# Tuning a minibinder against a rhizobial transcriptional regulator

The starting design is a 94-residue minibinder that meets its target, a transcriptional regulator from the Rhizobium/Agrobacterium group, with two helices, a short strand and the adjoining loops. All structures and outcomes here are computed, so they are plausible predictions that no measurement has confirmed.

Target: MEADKQTVLLAEDDALVQMTLEEIMGDAGFNFVMVVTGQQAVDALEREPERFCALVTDIRMPGKLTGWDAAHRARELKPSLPVIYMTGDSAQEWRAHGVPDSVLLQKPFVPAQLVTALATLLNEAQTHMIHDPT

Starting design: ELARALYYARQAFDAIFEQIRERRRRARRGPPPPPPPPDDRRFRVAPLPFGLMDDEEFDAIEDFYYRVFRRFLRRLRRRRFGFRRRRRRRRRRR

This is the structural model for those sequences.
């Protein structure tokens, strides 16, 4: 019953946003793992690097490691891993620190924003067309 | 306490939904924002659909958030009850 369906790693420390994400994943048919710190996200990625089809992470979480750190580590382990950052702030910091070919999701968001971004990135990762220079 | 936690949860929910309502109001008054250029695939912002939503789509978003809120409140009540059960189990295992 714990099939190898697509599993999304979710990193978010706000309980209401966690519940929102869980509801979206359930409605869209994804399995998920929820962590609440950047360190927990890194630990999960390192323990099971092939388990996750995507990382959806808040930028600021308690502890020393941020969503930036988790995403950079994820791409070291799996270079084409889809990454979606969640922020309540402006996009400027994300352009400076975000991994390439990531998507920014500004809070508050609606379910379609997340599901569409995730589906788009998953399709691009499957086709290996993310880095086409033409 | 539970009553205080429920109060703050309601305030957080109301703030989120009011921000969504405000984004819808702004989108319906002004021109839609231009789509992000496809040539910069390295840095994409998830587009907001609010400028194109009809009333039925907005009602579905409202229903979604009320479902989340109701489940969140139930989880808060279960966590307090479950916490007391775990403390009693630990004392029994001694």
């Amino acid at each position: 019953m714990e099939a190898d369906k697509q599993t999304v790693l979710l990193a978010e420390d706000d309980a209401l946003v966690q519940m929102t994400l869980e509801e979206i994943m359930g409605d869209a048919g994804f399995n998920f793992v929820m962590v609440v710190t950047g360190q927990q996200a890194v630990d999960a990625l390192e323990r099971e690097p092939e388990r996750f089809c995507a990382l959806v992470t808040d930028i600021r979480m308690p502890g020393k490691l941020t969503g930036w750190d988790a995403a950079h580590r994820a791409r070291e382990l799996k270079p084409s891993l889809p990454v979606i950052y969640m922020t309540g702030d402006s996009a400027q910091e994300w352009r400076a620190h975000g991994v390439p070919d990531s998507v920014l999701l500004q809070k508050p968001f609606v379910p379609a924003q997340l599901v569409t971004a995730l589906a788009t990135l998953l399709n691009e990762a499957q086709t290996h067309m993310i880095h086409d220079p033409t | 306490e539970l009553a205080r936690a429920l109060y703050y949860a309601r305030q957080a929910f109301d703030a989120i939904f009011e921000q969504i309502r405000e984004r819808r109001r702004r989108a319906r008054r002004g021109p839609p924002p231009p789509p992000p250029p496809p040539d910069d695939r390295r840095f994409r912002v998830a587009p907001l659909p609010f400028g194109l939503m009809d009333d039925e789509e907005f009602d579905a978003i409202e229903d979604f958030y009320y479902r989340v809120f109701r489940r969140f409140l139930r989880r808060l009540r279960r966590r307090r009850f479950g916490f007391r059960r775990r403390r009693r189990r630990r004392r029994r295992r001694r």

The binder's first helix rests against target Leu16 and Pro108. Its strand pairs with the backbone of target Leu104, and the following loop covers target Val110. Its second helix lies along the target helix bearing Met19, Thr20 and Glu23. Each step alters the template, meaning the best design so far, and is compared with it.

## Step 1: F13Y and F72I

F13Y with F72I gives a poorer predicted binder. In the second helix, Phe72 covers target Ala15, Leu16 and Met19, whereas isoleucine misses Ala15. Tyr13 gives up a faint touch on target Leu16, and binder Ile16 shifts from that leucine to target Pro108. Either replacement could be responsible.

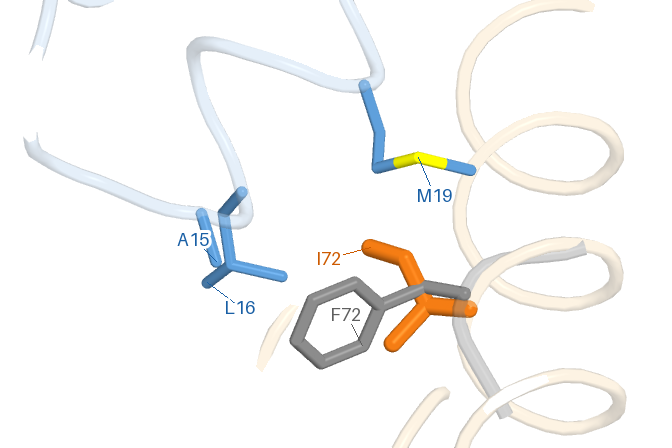
F72I beside target Ala15, Leu16 and Met19, with the old side chain gray, the new one orange and target residues blue. Each close-up shows one of several predicted models, with close polar atoms joined by dashes; the text goes by what most predictions agree on, which may be fewer bonds.

## Step 2: P49L and F64L

With P49L and F64L, the modelled interaction gets weaker. The Phe64 ring spans target Thr20, Glu23, Ile24 and Pro111; leucine reaches only Glu23 and Pro111, probably leaving a hollow underfilled. In the loop, Leu49 trades target Val110 for Ala112, which may also cost something.

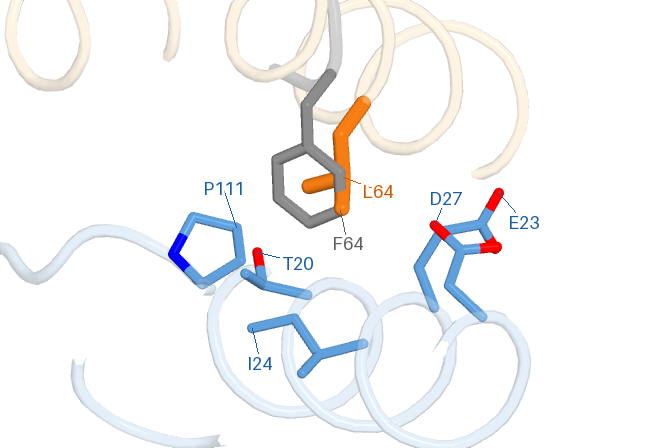
F64L with target Thr20, Glu23, Ile24 and Pro111.

## Step 3: R42L and F72W

The design carrying R42L and F72W is expected to be a much weaker binder. It has no reliable placement on the target, so new contacts cannot be read. Arg42 bonds to target Asp101 through its backbone, which leucine could also do; tryptophan crowding the Phe72 site is a possible explanation.

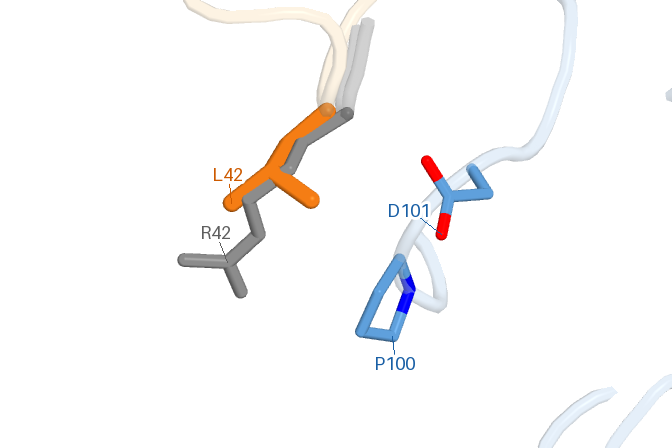
R42L near target Pro100 and Asp101.

## Step 4: R41P and R44D

R41P plus R44D is predicted to bind more weakly. Asp44 preserves the strand's backbone bond to target Leu104 but loses the salt bridge to Glu124, as expected when the charge is reversed. That seems costlier than Pro41 giving up a marginal contact with target Asp101.

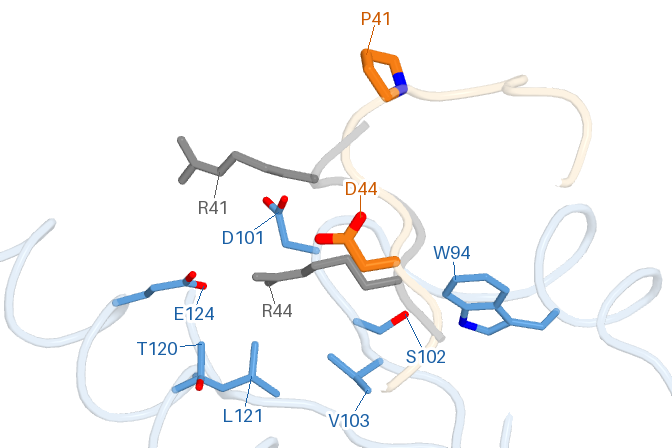
R44D and R41P with target residues including Asp101, Val103 and Glu124.

## Step 5: F50Y and F64I

F50Y and F64I make a far poorer predicted binder. The model cannot settle on an arrangement for the complex. Tyrosine adds a hydroxyl where Phe50 meets the nonpolar target Val110, and isoleucine removes the broad ring at 64; either might disrupt the fit.

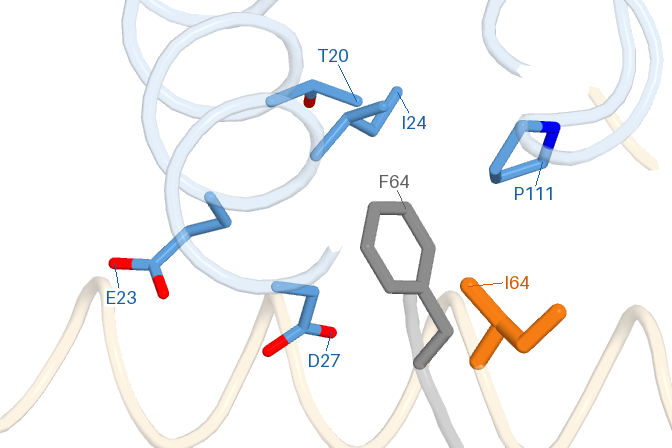
F64I with target Thr20, Glu23, Ile24 and Pro111.

## Step 6: R41M and R42F

The modelled interaction weakens with R41M and R42F. Met41 grazes target Asp101 as arginine did, while Phe42 keeps the backbone bond and also leans against that aspartate. The contacts do not explain the decline, though losing positive charge beside an acidic residue may matter.

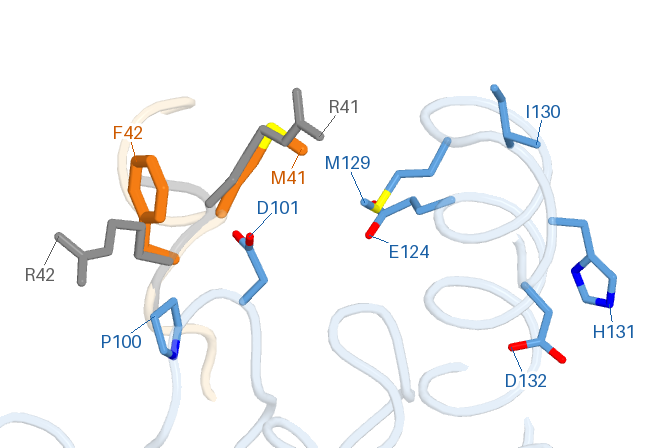
R42F and R41M with target residues including Pro100, Asp101 and Glu124.

## Step 7: L48Q and F72L

L48Q together with F72L is predicted to bind more tightly, and becomes the template. Leu48 only brushed target Gln113, but glutamine's amide hydrogen-bonds to target Gln106, which binder Val45 now also touches. Leu72 retains only target Leu16 here, so the new polar contact is the likelier benefit, although neither replacement is tested alone.

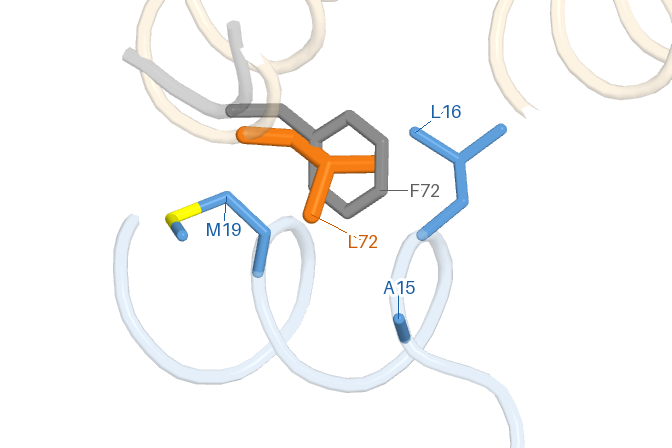
F72L beside target Ala15, Leu16 and Met19.

## Step 8: F17M and F69Y

Adding F17M and F69Y yields a better predicted binder, and both are carried forward. Neither helical position touches the target consistently, before or after. An effect on the binder's own packing is conceivable, but the interface offers no explanation.

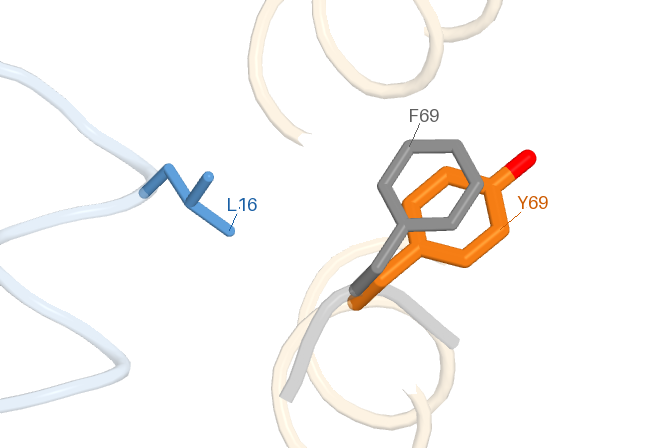
F69Y with target Leu16.

## Step 9: R42N and F64V

R42N with F64V is predicted to bind far more weakly. Asn42 lies against target Asp101 and bonds to its backbone, where the template's arginine is only loosely engaged. Val64, however, loses target Thr20 and Ile24. Every smaller side chain tried at 64 accompanies a decline, suggesting that the site needs the ring.

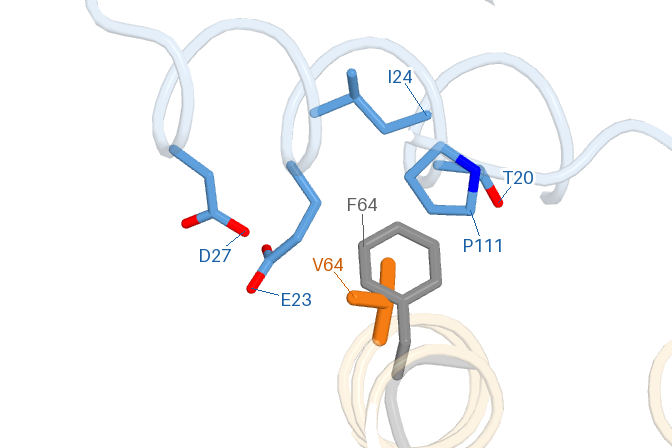
F64V with target Thr20, Glu23, Ile24 and Pro111.

## Step 10: I16T and R71D

With I16T and R71D, the design is expected to be a stronger binder and takes over as template. This is surprising: Asp71 still touches target Met19, but exchanges a salt bridge with Glu23 for a like-charge encounter. Thr16 stays as peripheral as isoleucine. Binder Arg23 picks up a hydrogen bond to the target Pro108 backbone, which may help, but the gain is largely unexplained.

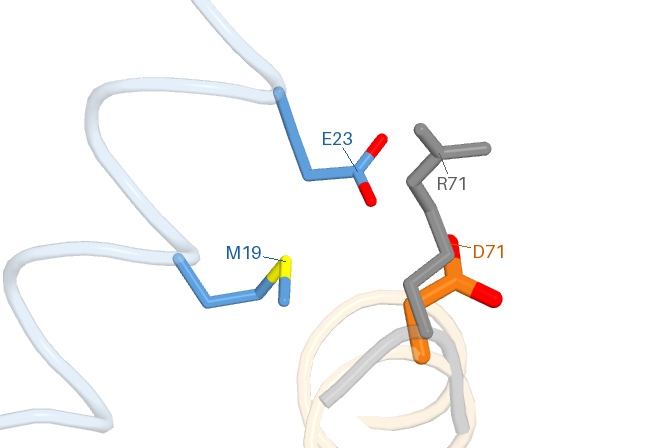
R71D beside target Met19 and Glu23.

## Step 11: Q11R and F43Y

Q11R and F43Y leave predicted binding about the same, so the template stays. Position 11 makes no lasting target contact with either residue. On the strand, Tyr43 keeps target Trp94 but lets go of Arg95 and Pro100, and binder Arg42 loses its backbone bond to target Ser102, apparently at little net cost.

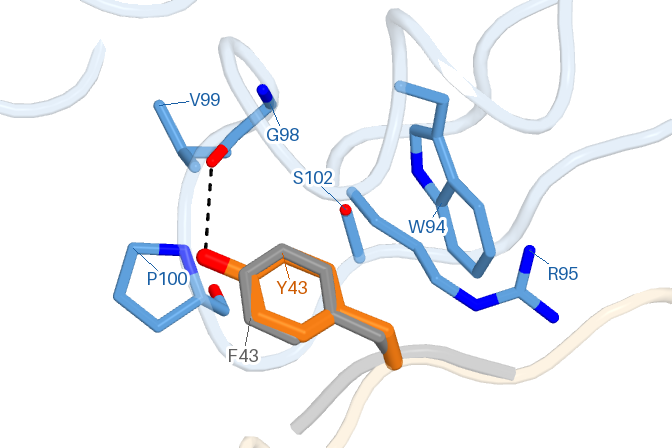
F43Y with target residues including Trp94, Arg95 and Pro100.

## Step 12: I61M and Y65N

The modelled interaction gets much weaker with I61M and Y65N. Met61 still meets target Val110. Tyr65 had rested on target Thr20 and hydrogen-bonded to the Phe109 backbone; asparagine, presumably too short, does neither. Contacts also lapse elsewhere, including binder Ala12 with target Leu16 and binder Arg23 with target Pro108.

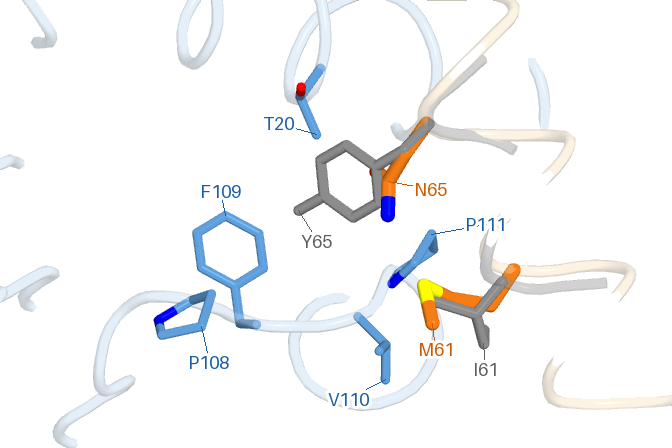
Y65N and I61M with target residues including Thr20, Phe109 and Val110.

## Step 13: Y7R and Y66E

Y7R with Y66E is neither a better nor a poorer predicted binder, and is not kept. Both helical positions remain clear of the target, which probably explains their tolerance of charge. Binder Arg42 loses its hold on target Pro100 and Ser102 without evident penalty.

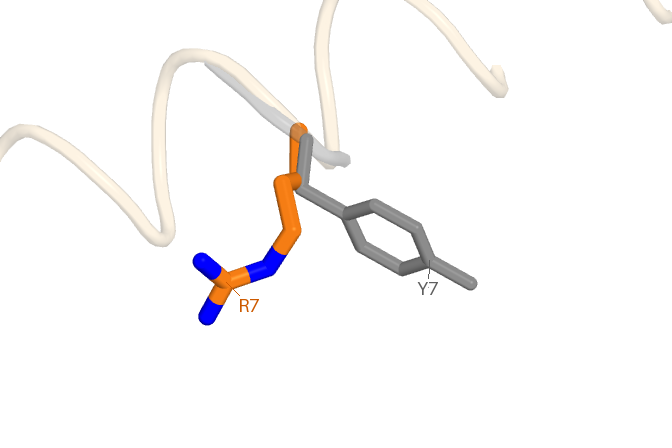
Y7R, with no target residue near enough to be drawn.

## Step 14: R23W and A46L

A weaker binder is expected from R23W and A46L. Binder Arg23 donates hydrogen bonds to the backbone of target Lys107 and Pro108; tryptophan merely lies against the proline. Leu46 keeps the Leu104 backbone bond but trades target Leu105 for Val103 and Gln113. Binder Gln48 also loses target Gln106, so added bulk seems a poor exchange for these polar contacts.

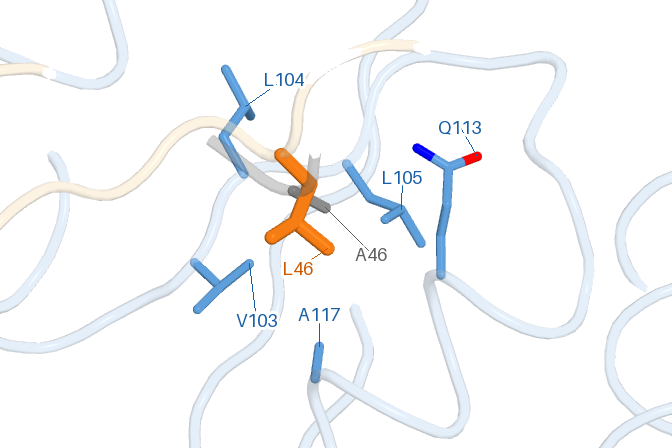
A46L with target residues including Val103, Leu105 and Gln113.

## Step 15: R44Q and Y65N

Combining R44Q and Y65N produces a much poorer predicted binder. No dependable bound arrangement emerges. Neutral glutamine cannot form the salt bridge to target Glu124, and the tyrosine that reached target Phe109 is gone. Y65N now features in two large declines with different partners, which strengthens the case against it.

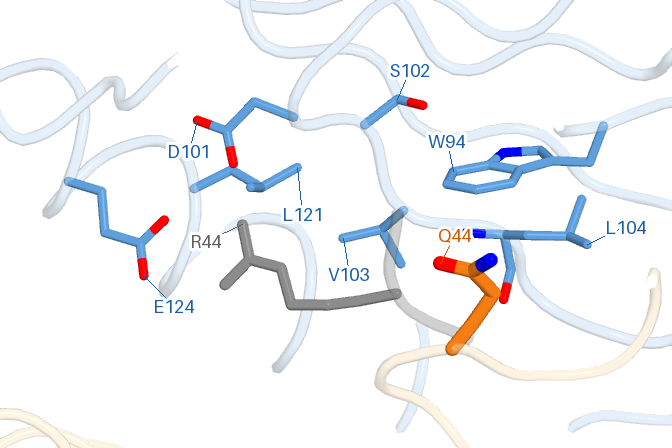
R44Q with target residues including Ser102, Leu104 and Glu124.

## Step 16: A12L and F13L

After A12L and F13L, the design is predicted to bind more weakly. Leu12 touches target Leu16 just as alanine did, and position 13 still only skims it. Binder Arg42 loses its bond to target Ser102, but that was tolerated earlier, so the cause is unclear.

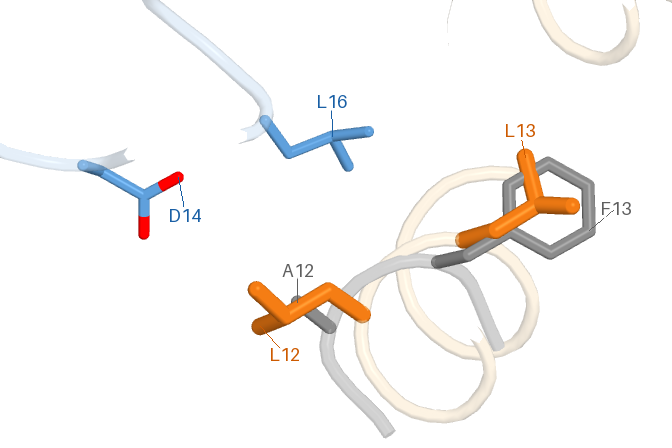
A12L and F13L near target Asp14 and Leu16.

## Step 17: R41P and F43Y

Predicted binding is essentially unchanged by R41P and F43Y, and the template stands. Tyr43 retains target Trp94, Arg95 and Pro100 and adds Val99, while Pro41 sheds only glancing contacts. Proline's apparent harmlessness here points to R44D as the problem in step 4.

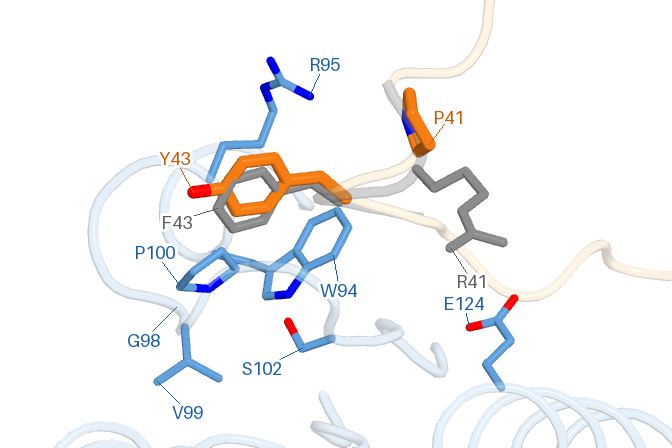
F43Y and R41P with target residues including Trp94, Arg95, Val99 and Pro100.

## The final design

The best design is the template from step 10, carrying I16T, F17M, L48Q, F69Y, R71D and F72L. It is a far better predicted binder than the start, with a confidently modelled interface in which Leu72 reaches target Ala15, Leu16 and Met19.

Final design: ELARALYYARQAFDATMEQIRERRRRARRGPPPPPPPPDDRRFRVAPQPFGLMDDEEFDAIEDFYYRVYRDLLRRLRRRRFGFRRRRRRRRRRR

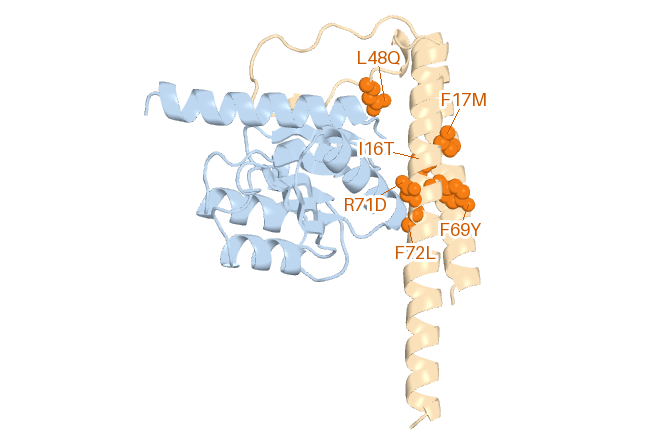
The final complex, with the target pale blue, the binder pale orange and side chains that differ from the start as orange spheres.

## What this target wants

Replacements came in pairs, so individual preferences are inferences. On the binder's second helix, the predictions favor Phe64 filling the site between target Thr20, Ile24 and Pro111, and Tyr65 reaching the Phe109 backbone. Leucine suits position 72, whereas isoleucine and tryptophan appear only in poorer predicted binders. Arg67 and Arg75 pair with acidic target residues, though a salt bridge from 71 seems dispensable.

Along the strand and loop, the predictions favor backbone pairing with target Leu104, an aromatic at 43 against Trp94, arginine at 44 for Glu124, a small residue at 46 and glutamine at 48 for Gln106. Binder Pro49, Phe50 and Ile61 give target Val110 a nonpolar cover, and binder Arg23 supplies hydrogen bonds to the target's Lys107–Pro108 backbone.

The changes to avoid, by these predictions, are shrinking 64 or 65, removing the positive charge at 42 or 44, and trading hydrogen bonds for hydrophobic bulk.